User: The target is the bacterial divalent-cation tolerance protein CutA: MTNGGPALVVLVTVPSDAQAVELGQRLVDERLAACVNVVPGITSIFMWEGRREEAAETLLLIKTRREGYPALQQRILELHPYSVPEILALAVVEGSPAYLQWVRDSVPVEGR

The starting nanobody, numbered sequentially along its chain, is: QVQLQESGGGLVQPGGSLRLSCAASGFTLGTYDMSWVRQAPGEGREWVSSIKAKNGRTYYADSVKGRFTIARDNVKNTLYLLMDSLKSDDTAVYYCARQGSFHGLVALSWGQGTQVTVSS

In silico complex, binder last:
Amino acid sequence: MTNGGPALVVLVTVPSDAQAVELGQRLVDERLAACVNVVPGITSIFMWEGRREEAAETLLLIKTRREGYPALQQRILELHPYSVPEILALAVVEGSPAYLQWVRDSVPVEGR
Amino acid sequence: QVQLQESGGGLVQPGGSLRLSCAASGFTLGTYDMSWVRQAPGEGREWVSSIKAKNGRTYYADSVKGRFTIARDNVKNTLYLLMDSLKSDDTAVYYCARQGSFHGLVALSWGQGTQVTVSS
Repeated sequence: MTNGGPALVVLVTVPSDAQAVELGQRLVDERLAACVNVVPGITSIFMWEGRREEAAETLLLIKTRREGYPALQQRILELHPYSVPEILALAVVEGSPAYLQWVRDSVPVEGR
Repeated sequence: QVQLQESGGGLVQPGGSLRLSCAASGFTLGTYDMSWVRQAPGEGREWVSSIKAKNGRTYYADSVKGRFTIARDNVKNTLYLLMDSLKSDDTAVYYCARQGSFHGLVALSWGQGTQVTVSS
């Protein structure tokens, strides 16, 4: 993993479909992500102050390269409506070579 | 002690306008992310709008975008929700919330709520 480490799938939740689309469009336009899937209709279930909370949200699956992750995270933090947004990066351990190359080509990084 | 007190609700006809206020005490409002959350009778809570402390960006639920405006006045330590083009679906109790958590439907502190009723 010396150069170009694995591609990442980054999971982010937002409160609405329109916000998910807008965020995804900006990340792709700014070349911080190769692709963003917008998955509407998720239910988030969690405990808060001893009570079970349930909320409808929208999930983004963001495909990017590892070297671009710090800039991606910073931009999501700037644009996200929550104070402590859910941002989780998962390493892609295997994928089709042509698709993985397309992800790398879609997210330029300095000197790499 | 931290306290949030909402006001400005009432009965209004469809197409009308209201301005909700949330007076904050016990903390500096401009240093926290703040939001409005509403709850209609018999329904779950719905996040309406947020304003970020750090960069001042504003966010709106799809159902209210273009009709509602969140604003703050740091001199008066007060959060506002300016509501235009009101619809019957906007009928709810509106809560002011001091944010600091991972989700907009939960908050560090809540106000007691103000009723907005939109009816013909």

Model: All structures and binding effects discussed here are predictions, not measurements.

User: True or false: the nanobody's K52I variant would outperform the starting sequence in binding CutA.

Model: False, it is predicted to underperform by a wide margin. Binder K52, in CDR2, hydrogen-bonds to the backbone of target H80 and Y82. Isoleucine has no side-chain donor, which may explain why this design finds no reliable binding pose. The start remains the parent sequence, the one that receives the next substitution.

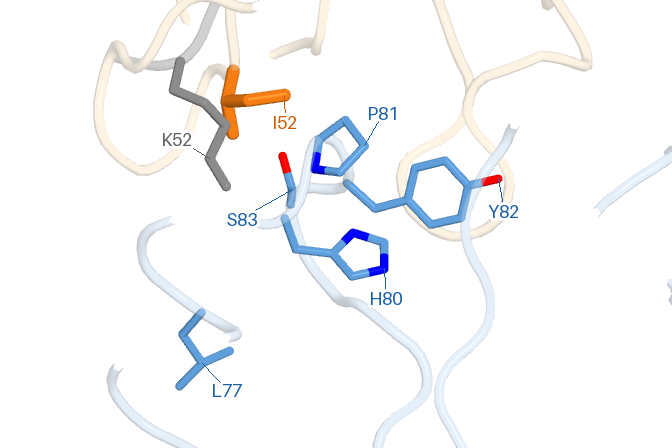
K52I beside target L77, H80, P81, Y82 and S83, with the old side chain gray, the new one orange and target residues blue. These views use one predicted model apiece and draw its polar contacts as dashes; only those that persist from model to model count as bonds in the text.

User: What is the expected binding outcome of V106A?

Model: Probably improved binding, so this design becomes the parent sequence. In CDR3, V106 rests against target F46, W48 and E53, whereas alanine keeps only W48. Binder K65 also loses its salt bridge to target E22, while binder Y59 gains contact with target Q19. A smaller residue may let the loop settle better, but the contacts alone do not explain the gain.

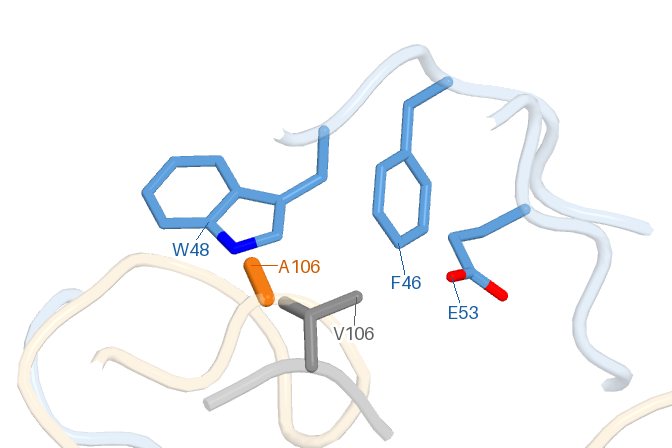
V106A with target F46, W48 and E53.

User: Is S50Y+K52P a gain-of-affinity pair?

Model: No, it sharply reduces predicted affinity. In CDR2, S50 grazes target P81, while K52 lies against that proline and bonds to the backbone on either side. The variant cannot be placed on CutA with confidence. Losing the lysine is a plausible cause, though a bulky tyrosine could contribute.

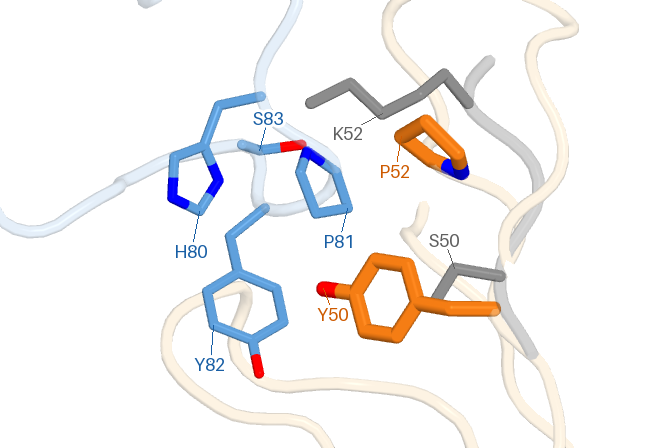
S50Y+K52P with target H80, P81, Y82 and S83.

User: True or false: the F102H variant would bind better than the parent sequence.

Model: False, the two are predicted to tie, and F102 stays. This CDR3 phenylalanine contacts target F46, W48 and V84. Histidine gives up V84 but keeps both aromatic partners, suggesting that a more polar ring can do much the same job.

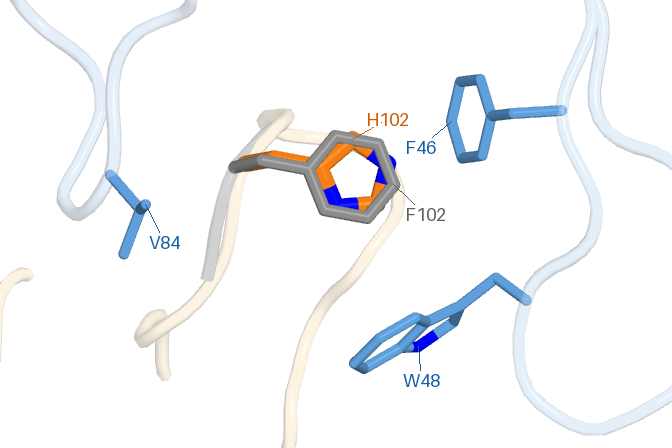
F102H with target F46, W48 and V84.

User: What is the expected outcome of K52M?

Model: Probably much weaker binding. Methionine resembles lysine in being long and flexible, but lacks the amine that bonds to the backbone of target H80 and Y82. As with isoleucine, no dependable pose emerges, which suggests that nonpolar contact with target P81 cannot substitute for the charged tip.

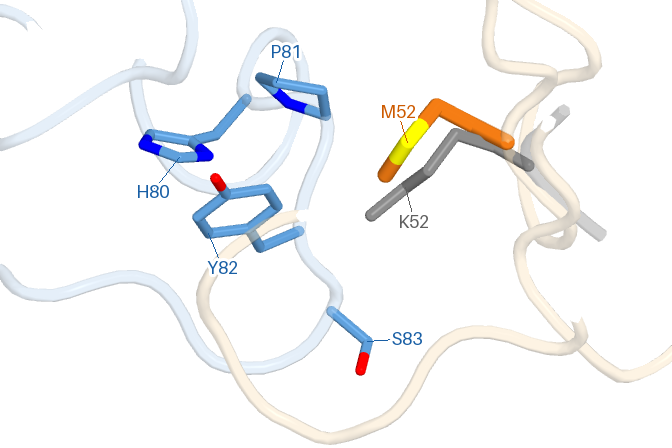
K52M with target H80, P81, Y82 and S83.

User: Does L105N+A107L raise affinity?

Model: No, computed affinity falls steeply. In CDR3, L105 leans on target E53, and the backbone of A107 hydrogen-bonds to target W48. The variant's placement is too uncertain to assign new contacts. Asparagine may sacrifice packing, or leucine may crowd the backbone bond, but their effects cannot be separated.

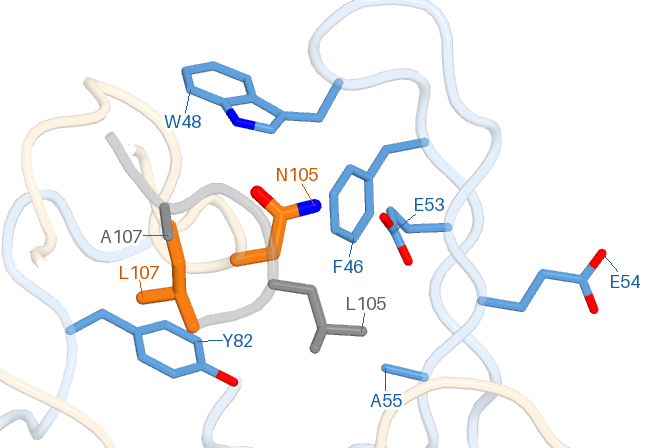
L105N+A107L laid onto the parent sequence's pose, with target F46, W48, E53, E54, A55 and Y82.

User: True or false: the G104Y variant would outperform the parent sequence.

Model: True, it is predicted to bind better, and G104Y is carried forward. Glycine at this CDR3 position only brushes target Y82, whereas tyrosine packs against both P15 and Y82 of the target. The ring probably covers nonpolar surface that glycine leaves open. Binder S101 also gains a backbone bond to target S83, although binder H103 loses its hydrogen bond to target Y82.

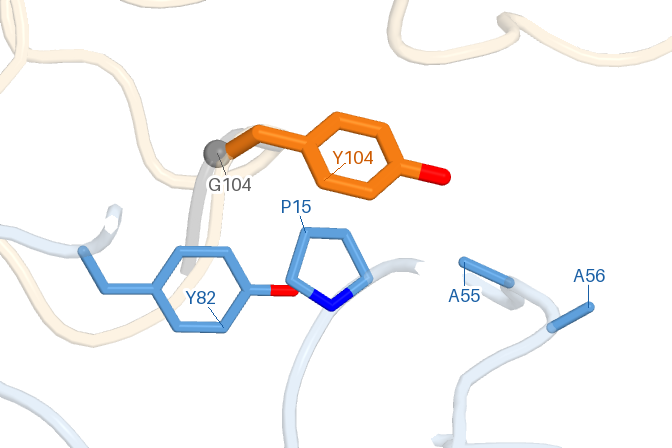
G104Y with target P15, A55, A56 and Y82.

User: What is G100Q expected to do to binding?

Model: Probably diminish it greatly. The backbone of G100, in CDR3, hydrogen-bonds to target S83. Glutamine loses that bond and merely skims target S83 and V84, while neighboring binder S101 loses contact with target W48. Glycine may allow a close approach that a long side chain makes harder.

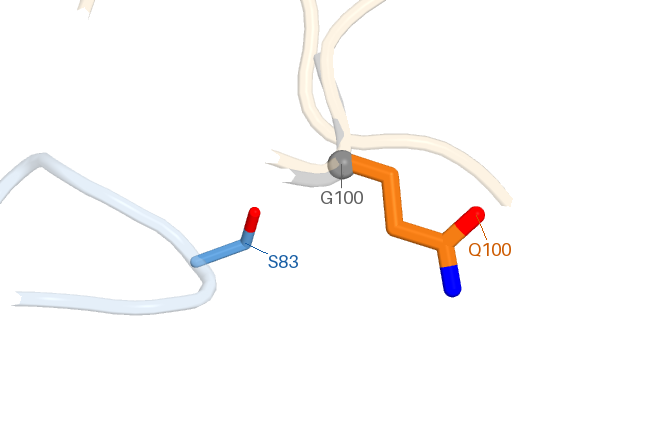
G100Q with target S83.

User: Is D33S a gain-of-affinity substitution?

Model: No, it reduces predicted affinity. D33, in CDR1, hydrogen-bonds to target S83, while serine makes only glancing contact with target P81 and S83. The shorter side chain probably cannot reach as the carboxylate does. A new bond from binder K52 to the backbone of target L77 does not appear to compensate.

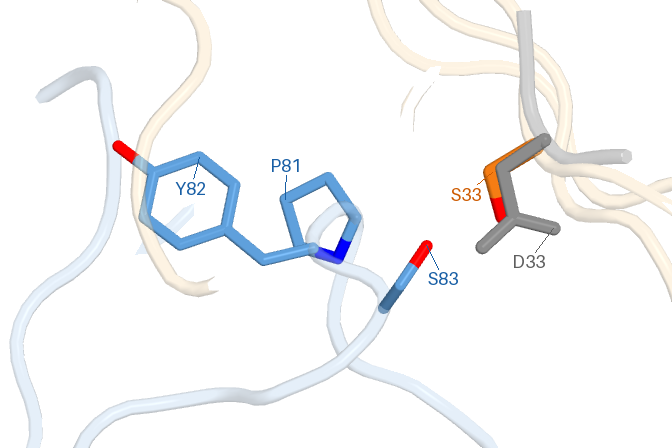
D33S with target P81, Y82 and S83.

User: True or false: S101R+F102P would bind CutA better than the parent sequence.

Model: False, it is predicted to bind far worse. Binder S101 touches target W48 and pairs its backbone with target S83 and V84; arginine keeps only the W48 contact. Proline at 102 trades target F46 and W48 for V84, and binder A107 loses its bond to W48. Backbone pairing and aromatic packing both suffer, so either substitution could be responsible.

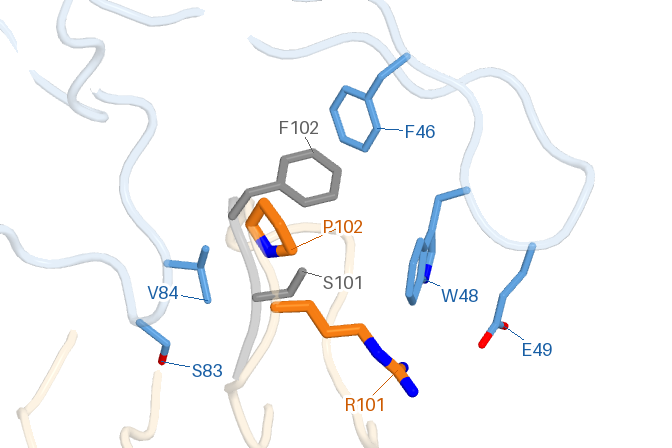
S101R+F102P with target F46, W48, E49, S83 and V84.

User: What is the expected binding outcome of S50V+H103N?

Model: Probably improved binding, and both substitutions join the parent sequence. In CDR2, valine packs against target P81, which serine hardly reaches. In CDR3, H103 contacts target F46, E57 and Y82, while asparagine keeps F46 and hydrogen-bonds to E57. Binder Y104 and L105 also gain contact with target A55, and Y104 bonds to the backbone of target A56. Either the nonpolar cover on the proline or the amide facing the acid could account for the gain.

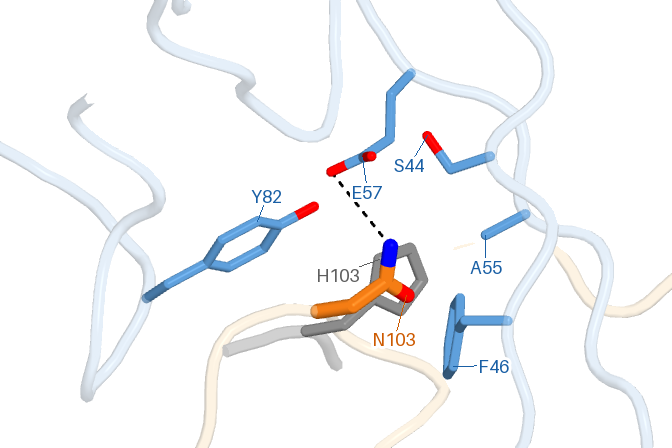
H103N with target S44, F46, A55, E57 and Y82.

User: Is G100Q+S101V a gain-of-affinity pair?

Model: No, modelled affinity drops. Both binder positions keep backbone bonds to target S83, and V101 retains serine's contacts with target W48 and V84 while adding packing against V84. Binder D62 loses a hydrogen bond to target S16, but the contacts offer no clear explanation. Replacing glycine may strain the loop, which would fit the result for G100Q alone.

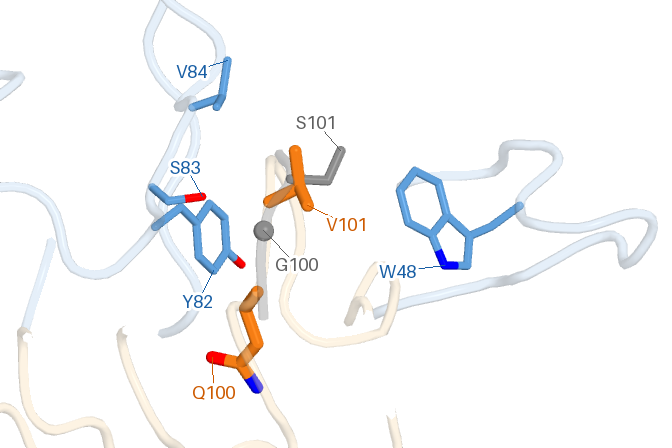
G100Q+S101V with target W48, Y82, S83 and V84.

User: True or false: the S101K+A106S variant would outperform the parent sequence.

Model: False, its predicted binding is far weaker. Lysine at 101 still touches target W48 and pairs with the backbone of target V84, but loses the backbone bond to S83. Serine at 106 meets target F46 and W48 just as alanine now does. A long charged chain may disturb the pairing, and a hydroxyl may suit those rings poorly, but neither effect is isolated.

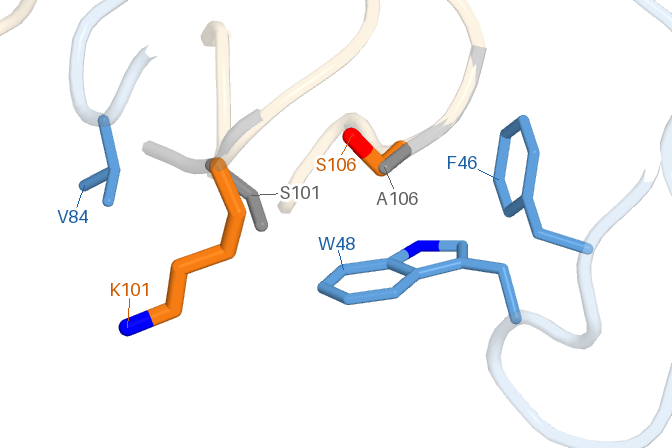
S101K+A106S with target F46, W48 and V84.

User: What outcome is expected for S101T+N103Y?

Model: Probably a large loss of binding. Threonine at 101 loses the backbone bond to target S83. Tyrosine at 103 lies against target F46 and E57 without asparagine's hydrogen bond to the acid. Between them, binder F102 leaves target F46 and W48 for V84, suggesting that added bulk on one or both sides displaces it.

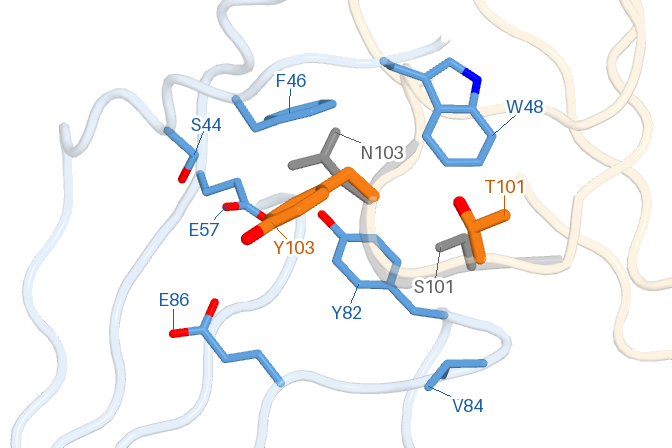
S101T+N103Y with target S44, F46, W48, E57, Y82, V84 and E86.

User: Is Y104W a gain-of-affinity substitution?

Model: No, it lowers predicted affinity. Like tyrosine, tryptophan contacts target P15, A55 and Y82 and bonds to the backbone of target A56. The only loss is elsewhere, in the hydrogen bond from framework D62 to target S16. The local contacts do not explain the result, though the larger ring may fit less comfortably.

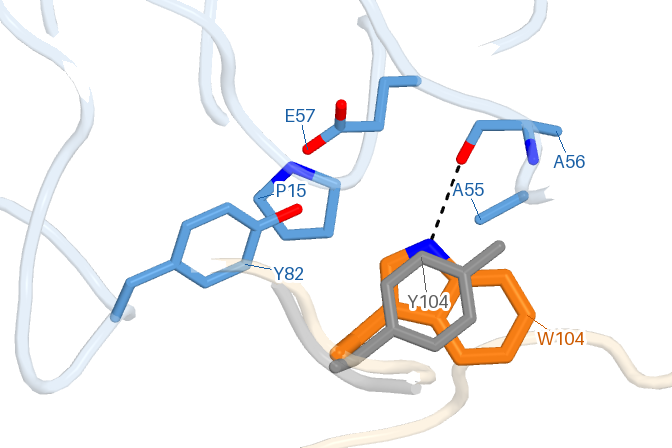
Y104W with target P15, A55, A56, E57 and Y82.

User: True or false: F102H+Y104G would bind better than the parent sequence.

Model: False, it is expected to bind much worse. Histidine at 102 preserves contact with target F46 and W48, but glycine at 104 gives up target P15, A55 and A56 and scarcely reaches Y82. The salt bridge from binder K65 to target E22 also disappears. Since F102H alone is about neutral in an earlier parent sequence, removing the tyrosine is the likelier cause.

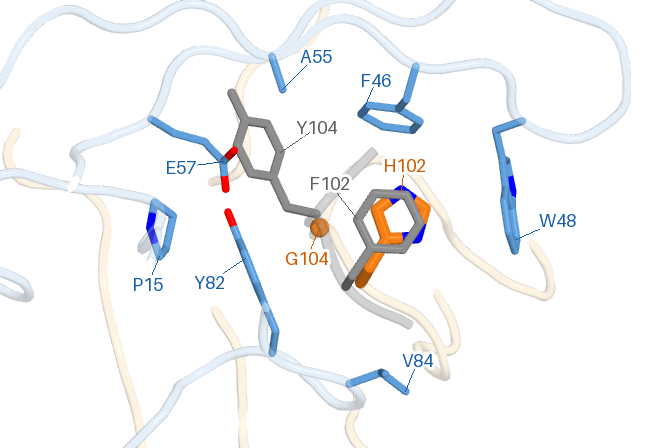
F102H+Y104G with target P15, F46, W48, A55, E57, Y82 and V84.

User: What is the expected binding outcome of Y59F?

Model: Probably unchanged binding, so the parent sequence keeps Y59. This CDR2 tyrosine sits against target Q19, L79 and P81 and hydrogen-bonds to the L79 backbone. Phenylalanine loses that bond, keeps the packing and adds target H80. The ring seems to matter more than its hydroxyl.

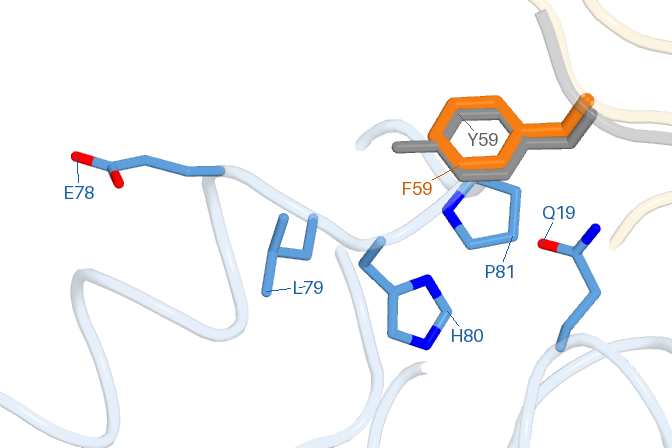
Y59F with target Q19, E78, L79, H80 and P81.

User: Which design ranks best overall?

Model: The design carrying S50V+H103N+G104Y+V106A, which has a confidently modelled interface and is predicted to bind far better than the start.

Its sequence is: QVQLQESGGGLVQPGGSLRLSCAASGFTLGTYDMSWVRQAPGEGREWVSVIKAKNGRTYYADSVKGRFTIARDNVKNTLYLLMDSLKSDDTAVYYCARQGSFNYLAALSWGQGTQVTVSS

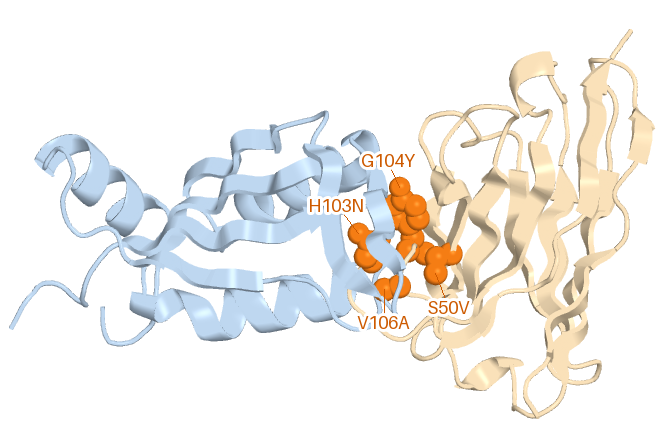
The whole final complex, with the target pale blue, the binder pale orange and side chains that differ from the start as orange spheres.

User: What does this target want from a binder?

Model: Along the target loop from H80 to V84, the predictions favor hydrogen-bond partners: the amine of binder K52, the carboxylate of D33, and the backbone of the small residues G100 and S101. Target P81 is covered by a ring at binder 59, either tyrosine or phenylalanine, and by V50.

Around target F46 and W48, they favor a ring at binder 102, phenylalanine or histidine, and alanine over valine at 106. Tyrosine at binder 104 suits target P15, A55 and Y82 better than glycine or tryptophan. Binder N103 offers an amide to target E57, although its benefit appears only together with V50.

The predictions argue against nonpolar replacements for binder K52, serine at 33 and glutamine at 100. Designs that enlarge S101 or carry L105N+A107L also fare poorly, though that evidence comes entirely from paired substitutions.